Mutating an antibody Fv against a DegV family protein

The target was the EDD domain protein, DegV family, from Bacilli.

Target sequence (possibly one domain of the protein): MKKIKIVTDSSAQLTIDEINKYDIHIVPLSITFSDKTYTDGVDISREDFVKKMLSADELPKTSQPSIGLFEDVFKDLASDGSHILGIFLTQSLSGTISAAKQAADLLNLGDNITIIDSGLTDRALGLQVLAAAKDLISGKTLQEITLHIEAIKKNTAFRDDGF

Starting Fv, numbered sequentially along each chain: VH: EVQLAESGGGLVQPGGSLRLSCAASGFKLEDYSMHWVRQVTGNGLEWVSTIGTGGYIRYSDSVKGRFTVSRENAKNALFLQINGLRAGDTAVYYCARSNDGRDSAMHLWGRGTLVTVSS VL: DIQMTQSPSSLSASLGDRVTITCRASQTVSNKLNWYQQKPGKAPKLLIYGASKPEIGVPSRFSGSGSGTDFTLTISSLQPEDFATYYCQQGREITHNTFGQGTRLEIK

Predicted starting complex, target first:
Amino acid sequence: MKKIKIVTDSSAQLTIDEINKYDIHIVPLSITFSDKTYTDGVDISREDFVKKMLSADELPKTSQPSIGLFEDVFKDLASDGSHILGIFLTQSLSGTISAAKQAADLLNLGDNITIIDSGLTDRALGLQVLAAAKDLISGKTLQEITLHIEAIKKNTAFRDDGF
Amino acid sequence: EVQLAESGGGLVQPGGSLRLSCAASGFKLEDYSMHWVRQVTGNGLEWVSTIGTGGYIRYSDSVKGRFTVSRENAKNALFLQINGLRAGDTAVYYCARSNDGRDSAMHLWGRGTLVTVSS
Amino acid sequence: DIQMTQSPSSLSASLGDRVTITCRASQTVSNKLNWYQQKPGKAPKLLIYGASKPEIGVPSRFSGSGSGTDFTLTISSLQPEDFATYYCQQGREITHNTFGQGTRLEIK
């Protein structure tokens, strides 16, 4: 059985404790202020982000990670023969899924990667990723994990708040 | 007082392992990007690994698959598990902090810990 | 990978000289280029970040310039404490934080 490594994007807002506990891998989104682009959580500090937001003419824009960034992350994850399970923010909001698929194609990963459109973002995506990680630790198959992710996607899309 | 202190270096046989630690004082390590950088005596600096505040991790090609960086917020510490050691891994290992208002620059460094791989 | 090449690899100079060290990237790094000074037995010390921004406490004789692929560190009037090894480091490619090979500056 190949080891499965779970990867998601920084919009999932997982804590470092959650990442460590479940060995989850993060691909950071890009953040653009005016004409300068940063990598979320890498080359822009929380303090600088707030300062730039207060002084910016426009609100910051987020965008998908570059294809090159996905290539580097996927190459590392696959280097020991592991299967990559990628669960990323909804393609209705971002080109992240498309960039991930292009990187997988450039690396000729074939059947060694599964890329899932979560249909979610933010902490909802994070909770979906954690559910997949718990399934993995409990010994569930990739197919079982995929079905669970789809069930969460459908339930979250139709859930009412209060009741 | 803001500082970094590395430990865990030592003498090890080829193929062996060590766990390097980097303790942060005077700031929360979780708020910054952290790096491992090594230097062979008399040679240049070589970037080894980076971990971002959101858990993004990268490794240099020379260490991929053998080294694992991690951060434990409860201990306010950065770690580097170094496995499958080779003669070429003999170096002083520094930890460094970036993402502190100076873009990508590594402003704060520890004093380093020496790893020696005997043949 | 972005490769960083420094020139020269070593340099001898006299006190009061104007010294120029160059750093060339194999691909554009925009202005994400940092300079460090390292003395024997010590950790590196940040001098210049963002190609041209001096770190707090760095003497005004140190200046950085350039963008894209070609960068320069200049010491306008060499002082005794400036004899050290200098490294450039690119921060554009977050997947590989590469350093130049270093330039050793010695007294003539």

Every structure and binding outcome described here was predicted by computation, and none was measured.

Step 1. VH Y56F was predicted to boost binding greatly and became the current lead. In CDR-H2, the tyrosine had rested against target P28, V42 and L69, and phenylalanine kept the same partners. These side chains are nonpolar, so removing the hydroxyl probably spared the cost of burying a polar group among them. Nearby, VH R58 also gained a salt bridge to target D72.

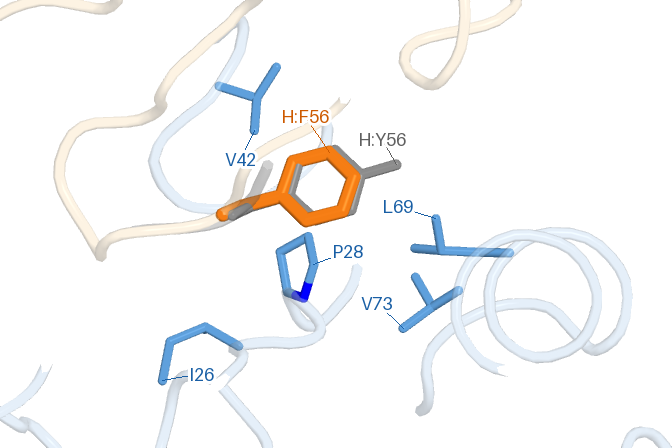
VH Y56F, with the old side chain in gray, the new one in orange and target I26, P28, V42, L69 and V73 in blue. The close-ups each come from a single predicted structure, whose polar contacts are dashed; a bond that most other predictions lack is treated as absent in the text.

Step 2. VH F56E was predicted to be severely damaging, so F56 stayed. The variant could not be placed on the target with confidence, leaving no new contacts to interpret. Glutamate presumably offered target P28, V42 and L69 too little nonpolar surface, along with a charge that is costly to remove from water.

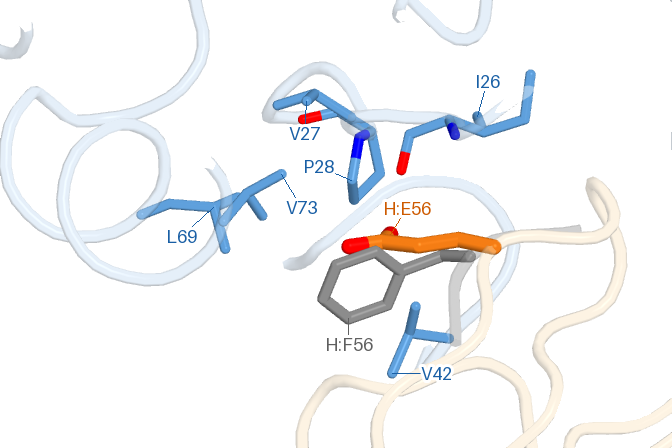
VH F56E laid onto the earlier design's pose, beside target P28, V42 and L69.

Step 3. VH G54K/S98N was expected to enhance affinity, and both mutations entered the current lead. Glycine 54 had only grazed the target, whereas lysine lay along target D40 and G41 and formed a salt bridge with D40. In CDR-H3, position 98 made only marginal contact before and after, and neighboring VH N99 lost its packing against target V42 and D43 and its hydrogen bond to the I44 backbone. The new charge pair is a plausible source of the gain, but neither mutation was tested alone.

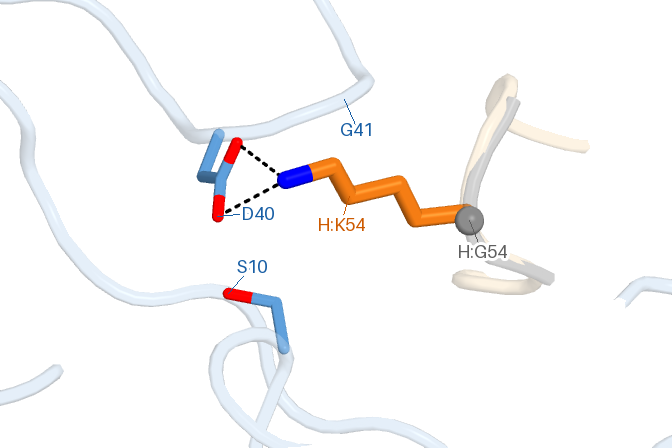
VH G54K with target S10, D40 and G41.

Step 4. With VH K54Y/F56L/R58H, the Fv was predicted to bind far more weakly, and the set was discarded. No reliable binding arrangement emerged. The mutations removed the lysine paired with target D40, the aromatic ring on the nonpolar patch, and the arginine that touched target V73 and paired with D76. Any of these losses could have mattered.

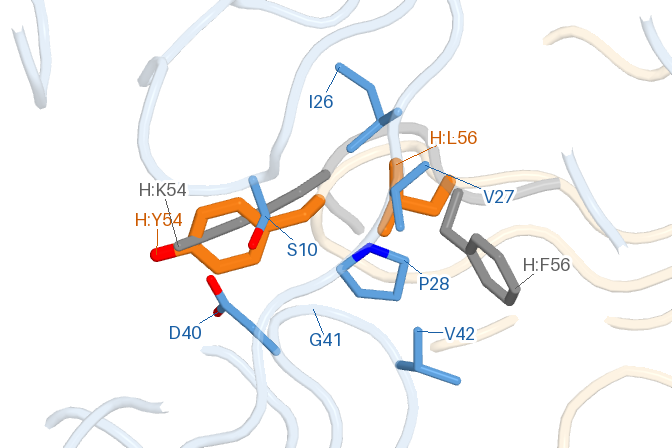
VH K54Y/F56L superimposed on the earlier design's pose, near target P28, D40, G41 and V42.

Step 5. The modelled interface deteriorated sharply with VH R58L/G101H, which was not kept. Leucine lay against target D72 and D76, putting a nonpolar group beside carboxylates where arginine had supplied a salt bridge. VH position 101 merely traded a glancing contact with target D48 for one with D43, and the Fv shifted on the target. The lost charge pair seems the simpler explanation, although the histidine may have contributed.

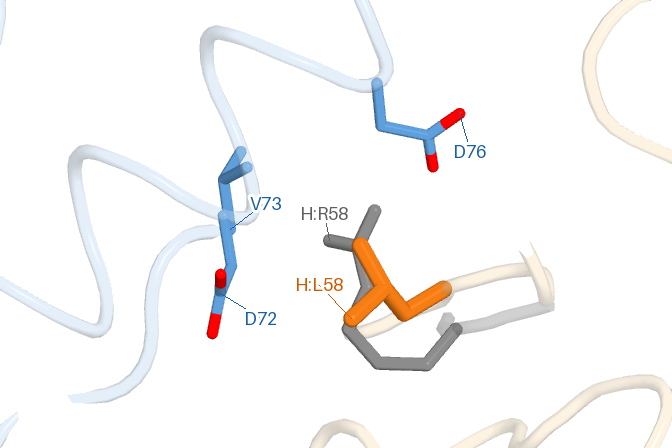
VH R58L with target D72, V73 and D76.

Step 6. VL G91R was predicted to be tolerated, with essentially no change in binding, and the current lead stayed as it was. This CDR-L3 glycine had made no consistent contact, while arginine reached target D43 to form a salt bridge. Packing also appeared between VH R58 and target D76, and between VL I94 and target V42. The added contacts brought no clear benefit, perhaps because desolvating and ordering a long charged side chain can cost as much as its salt bridge returns.

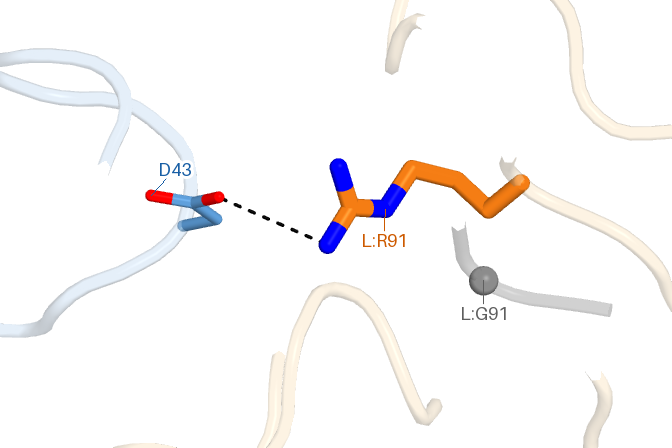
VL G91R with target D43.

Step 7. VH T53D/R58H with VL T95N was expected to reduce affinity greatly and was dropped. The complex was too uncertain to show new contacts. In the current lead, VH T53 had hydrogen-bonded to the backbone of target G41, VH R58 had paired with target D76, and VL T95 had touched target D72. Adding an aspartate while replacing arginine with a mostly neutral histidine probably suited this acidic surface poorly.

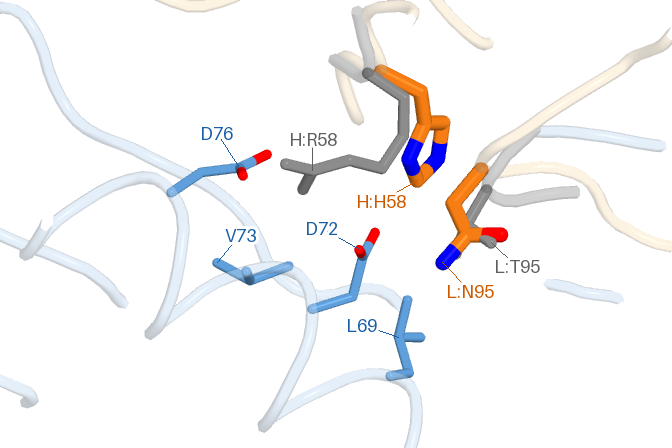
VH R58H and VL T95N laid onto the earlier design's pose, with target L69, D72, V73 and D76.

Step 8. VH T53S/D100F/D103L was predicted to diminish binding severely and was not carried forward. VH D100 had hydrogen-bonded to target S45, despite lying near the like charges of E47 and D48, and VH D103 had formed a salt bridge with target K36. The variant docked differently, with none of the new residues in steady contact, and position 53 lost its bonds to target G41. Any relief of repulsion was apparently outweighed by the loss of these polar interactions.

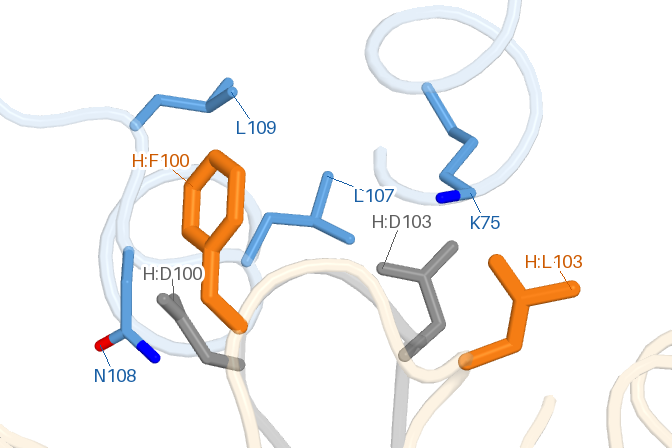
VH D100F/D103L with the old binder laid onto the new pose, near target K75, L107, N108 and L109.

Step 9. Much weaker binding was predicted for VH F56Y/D103S with VL T95A, so the current lead stood. There was no trustworthy placement to inspect. F56Y restored the hydroxyl whose removal had helped in step 1, making it a reasonable suspect. However, the variant also gave up the carboxylate paired with target K36 and trimmed the side chain touching target D72.

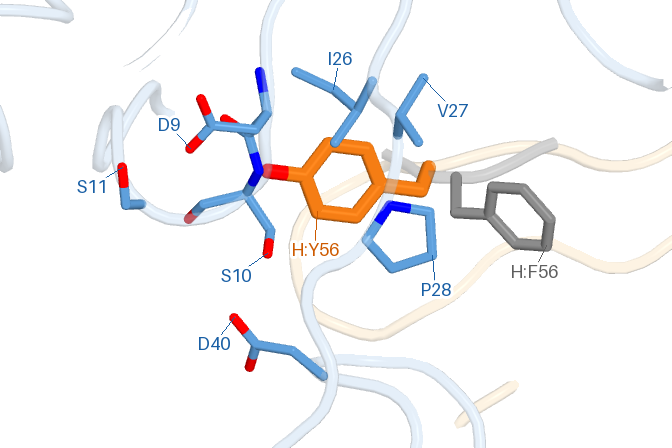
VH F56Y superimposed on the earlier design's pose, near target S10, I26, P28 and D40.

Step 10. VH G52Q was predicted to be highly damaging and was rejected. The glycine had made only faint contact with target G41, whereas glutamine lay against target D72 in a different binding arrangement. A residue with little contact can still matter: glycine probably let CDR-H2 approach the target loop closely, or adopt a backbone shape that glutamine disfavors.

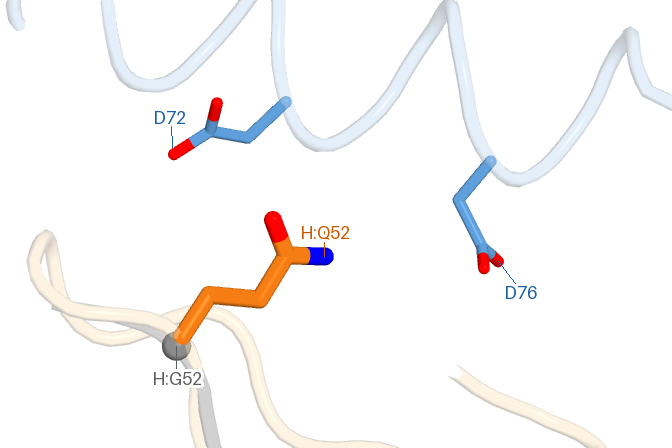
VH G52Q with the old binder laid onto the new pose, beside target D72 and D76.

Step 11. VH D31E left predicted affinity about the same and was not adopted. Both versions of this CDR-H1 residue formed a salt bridge with target R46. With the longer glutamate, the backbone hydrogen bond to R46 disappeared and the carboxylate came near target E47. Preserving the charge pair seems to have been enough to make those changes tolerable.

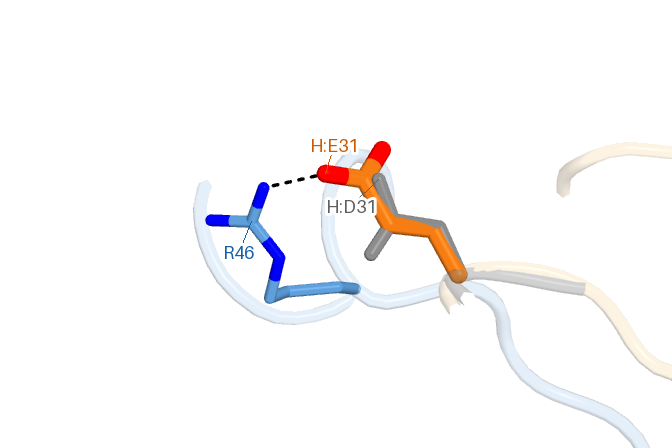
VH D31E with target R46.

Step 12. With VH F56Y/G101K and VL T95Y, the modelled interface deteriorated greatly, and none of the mutations was retained. The Fv settled in a different pose, with VH Y56 leaving target P28, V42 and L69 for D72, V73 and D76. VH K101 formed a salt bridge with target D72, and VL Y95 hydrogen-bonded to the same residue. These contacts look attractive individually, but apparently could not make up for abandoning the original fit.

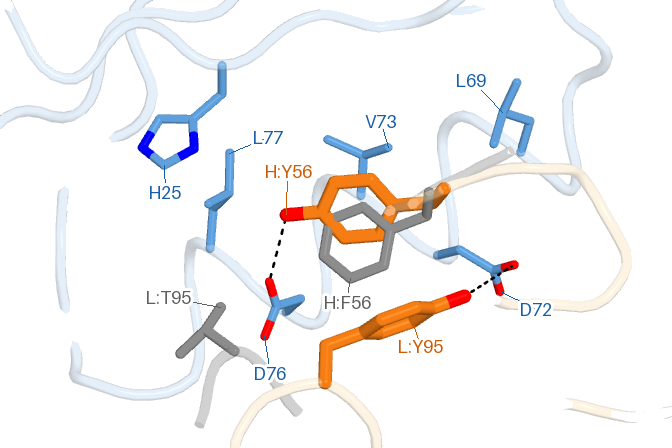
VH F56Y and VL T95Y with the old binder laid onto the new pose, near target L69, D72, V73 and D76.

Step 13. VH D31E/S33T/G55Y was expected to reduce affinity sharply and was set aside. No dependable complex was obtained. VH S33 had sat against target V42 and hydrogen-bonded to its backbone, while VH G55 had skimmed target I16, I19 and I26. Since D31E alone had been tolerated, added bulk at position 33, position 55 or both was the likelier problem.

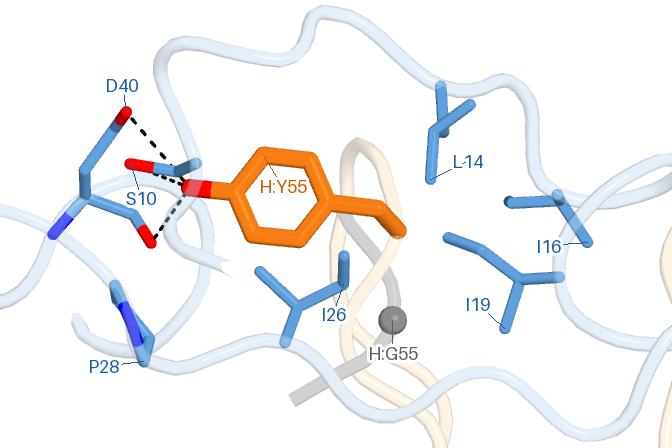
VH G55Y among target L14, I16, I19, I26 and P28.

Step 14. VH S33A/R58N with VL I94V was predicted to bind much more weakly, leaving the current lead unchanged. Its position on the target was again uncertain. Each mutation shortened an interface side chain, removing the serine hydroxyl beside target V42, the charge paired with target D76, and part of the isoleucine resting on target T39. The result fitted the earlier setbacks involving VH R58, without isolating that residue.

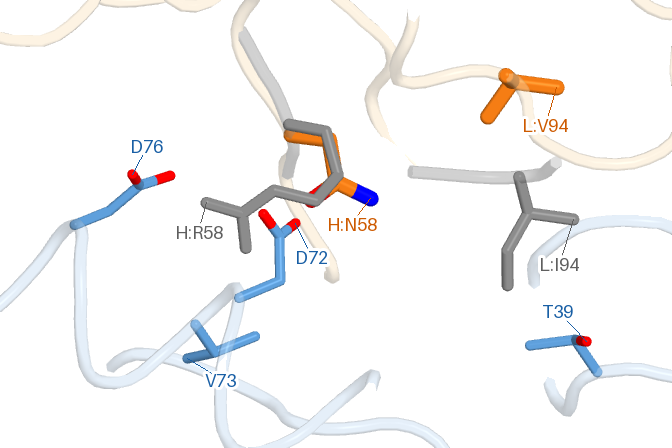
VH R58N and VL I94V laid onto the earlier design's pose, with target T39, D72, V73 and D76.

Step 15. VH D31E/R58W was predicted to diminish binding and was not kept. Tryptophan spread over target D72, V73 and D76 but could not replace the arginine's salt bridge, and VH F56 lost contact with target L69. VH E31 sat near target E47, this time without pairing with R46. Given the neutral result for D31E alone, R58W was the probable cause, suggesting that this stretch of target helix rewards positive charge more than broad coverage.

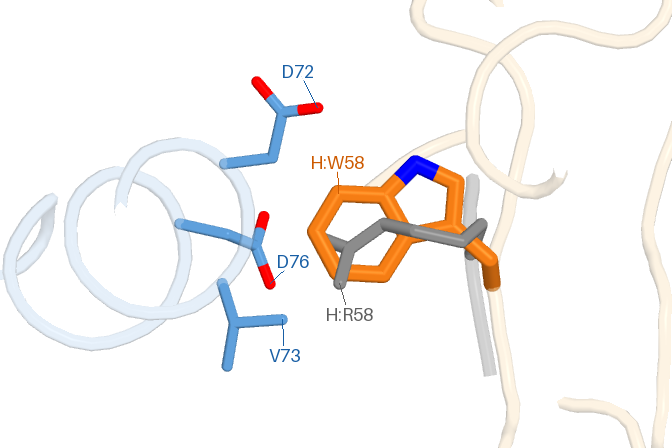
VH R58W with target D72, V73 and D76.

Step 16. On its own, VH G55Y was predicted to be severely damaging, so glycine remained. The nearby target I16, I19 and I26 might seem inviting partners for an aromatic ring, yet the variant could not be docked convincingly. There may have been too little room, or the CDR-H2 turn may have needed glycine's backbone freedom. This mutation alone could account for the result of step 13.

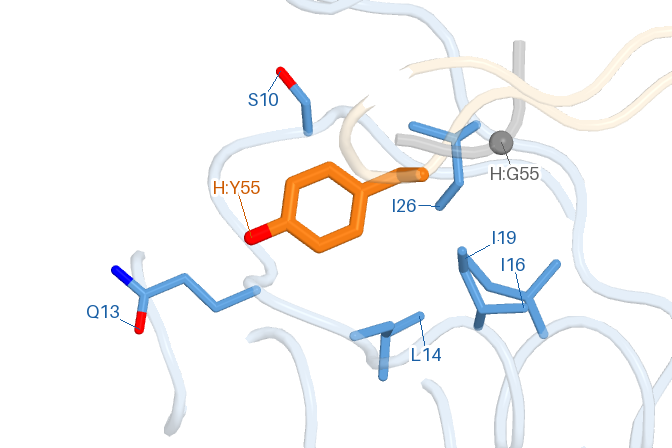
VH G55Y with target Q13, L14, I16, I19 and I26.

Step 17. VH S33A/T53W with VL G91R was predicted to be advantageous, and the variant became the current lead. VH W53 kept the backbone-to-backbone hydrogen bond with target G41, lay across G41, S45 and R46, and hydrogen-bonded to the I44 backbone. VH A33 still touched target V42 but lost the serine's hydrogen bond, while VL R91 had no consistent partner. Elsewhere, VH E30 gained a backbone hydrogen bond with target R46, and VL I94 gained contact with target V42. The indole, with its broad face and NH donor, is an appealing explanation, but its contribution was not isolated.

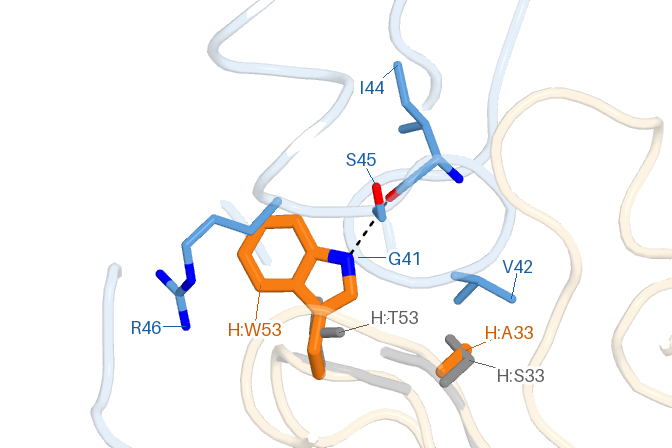
VH S33A/T53W with target G41, V42, I44, S45 and R46.

The best design overall carried VH S33A/T53W/G54K/Y56F/S98N and VL G91R. Its interface was modelled with confidence, and it was predicted to bind far more tightly than the starting Fv.

Final sequence: VH: EVQLAESGGGLVQPGGSLRLSCAASGFKLEDYAMHWVRQVTGNGLEWVSTIGWKGFIRYSDSVKGRFTVSRENAKNALFLQINGLRAGDTAVYYCARNNDGRDSAMHLWGRGTLVTVSS VL: DIQMTQSPSSLSASLGDRVTITCRASQTVSNKLNWYQQKPGKAPKLLIYGASKPEIGVPSRFSGSGSGTDFTLTISSLQPEDFATYYCQQRREITHNTFGQGTRLEIK

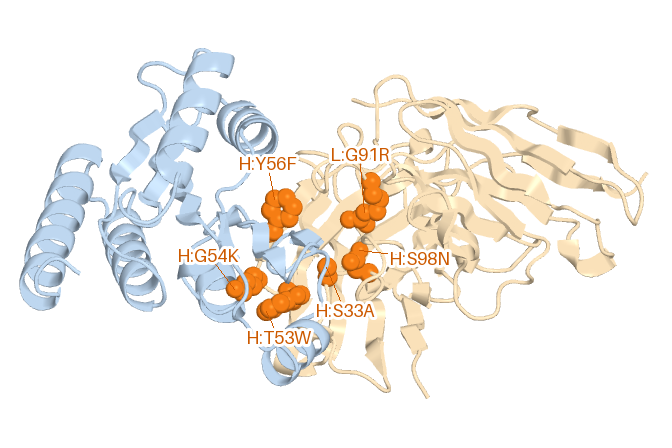
The whole final complex, with the target in pale blue, the binder in pale orange and side chains that differ from the start as orange spheres.

For this target, the predictions favor an interface built around CDR-H2. The clearest preference is for phenylalanine at VH 56, against target P28, V42 and L69, where both tyrosine and glutamate fared much worse. Around it, they favor positive side chains facing target aspartates: VH K54 at D40, and VH R58 and framework K64 at D76. Every variant replacing R58 was predicted to bind more weakly, although each carried other mutations too.

Along the target stretch from G41 to R46, the favored design combines packing with hydrogen bonds to the backbone, using tryptophan at VH 53, a small residue at VH 33 and asparagine at VH 98. These choices were only tested in combinations. Acidic residues at VH 31 and 103 meet target R46 and K36, respectively, with either aspartate or glutamate tolerated at 31. In CDR-L3, nonpolar VL I94 covers target T39 and V42, and small, polar VL T95 contacts target L69 and D72.

The predictions argue against putting large side chains in place of VH G52 or G55, polar groups at VH 56, or uncharged residues at VH 58. They also favor preserving the binding pose, since every variant that shifted or changed it was expected to lose affinity, whatever new contacts it made.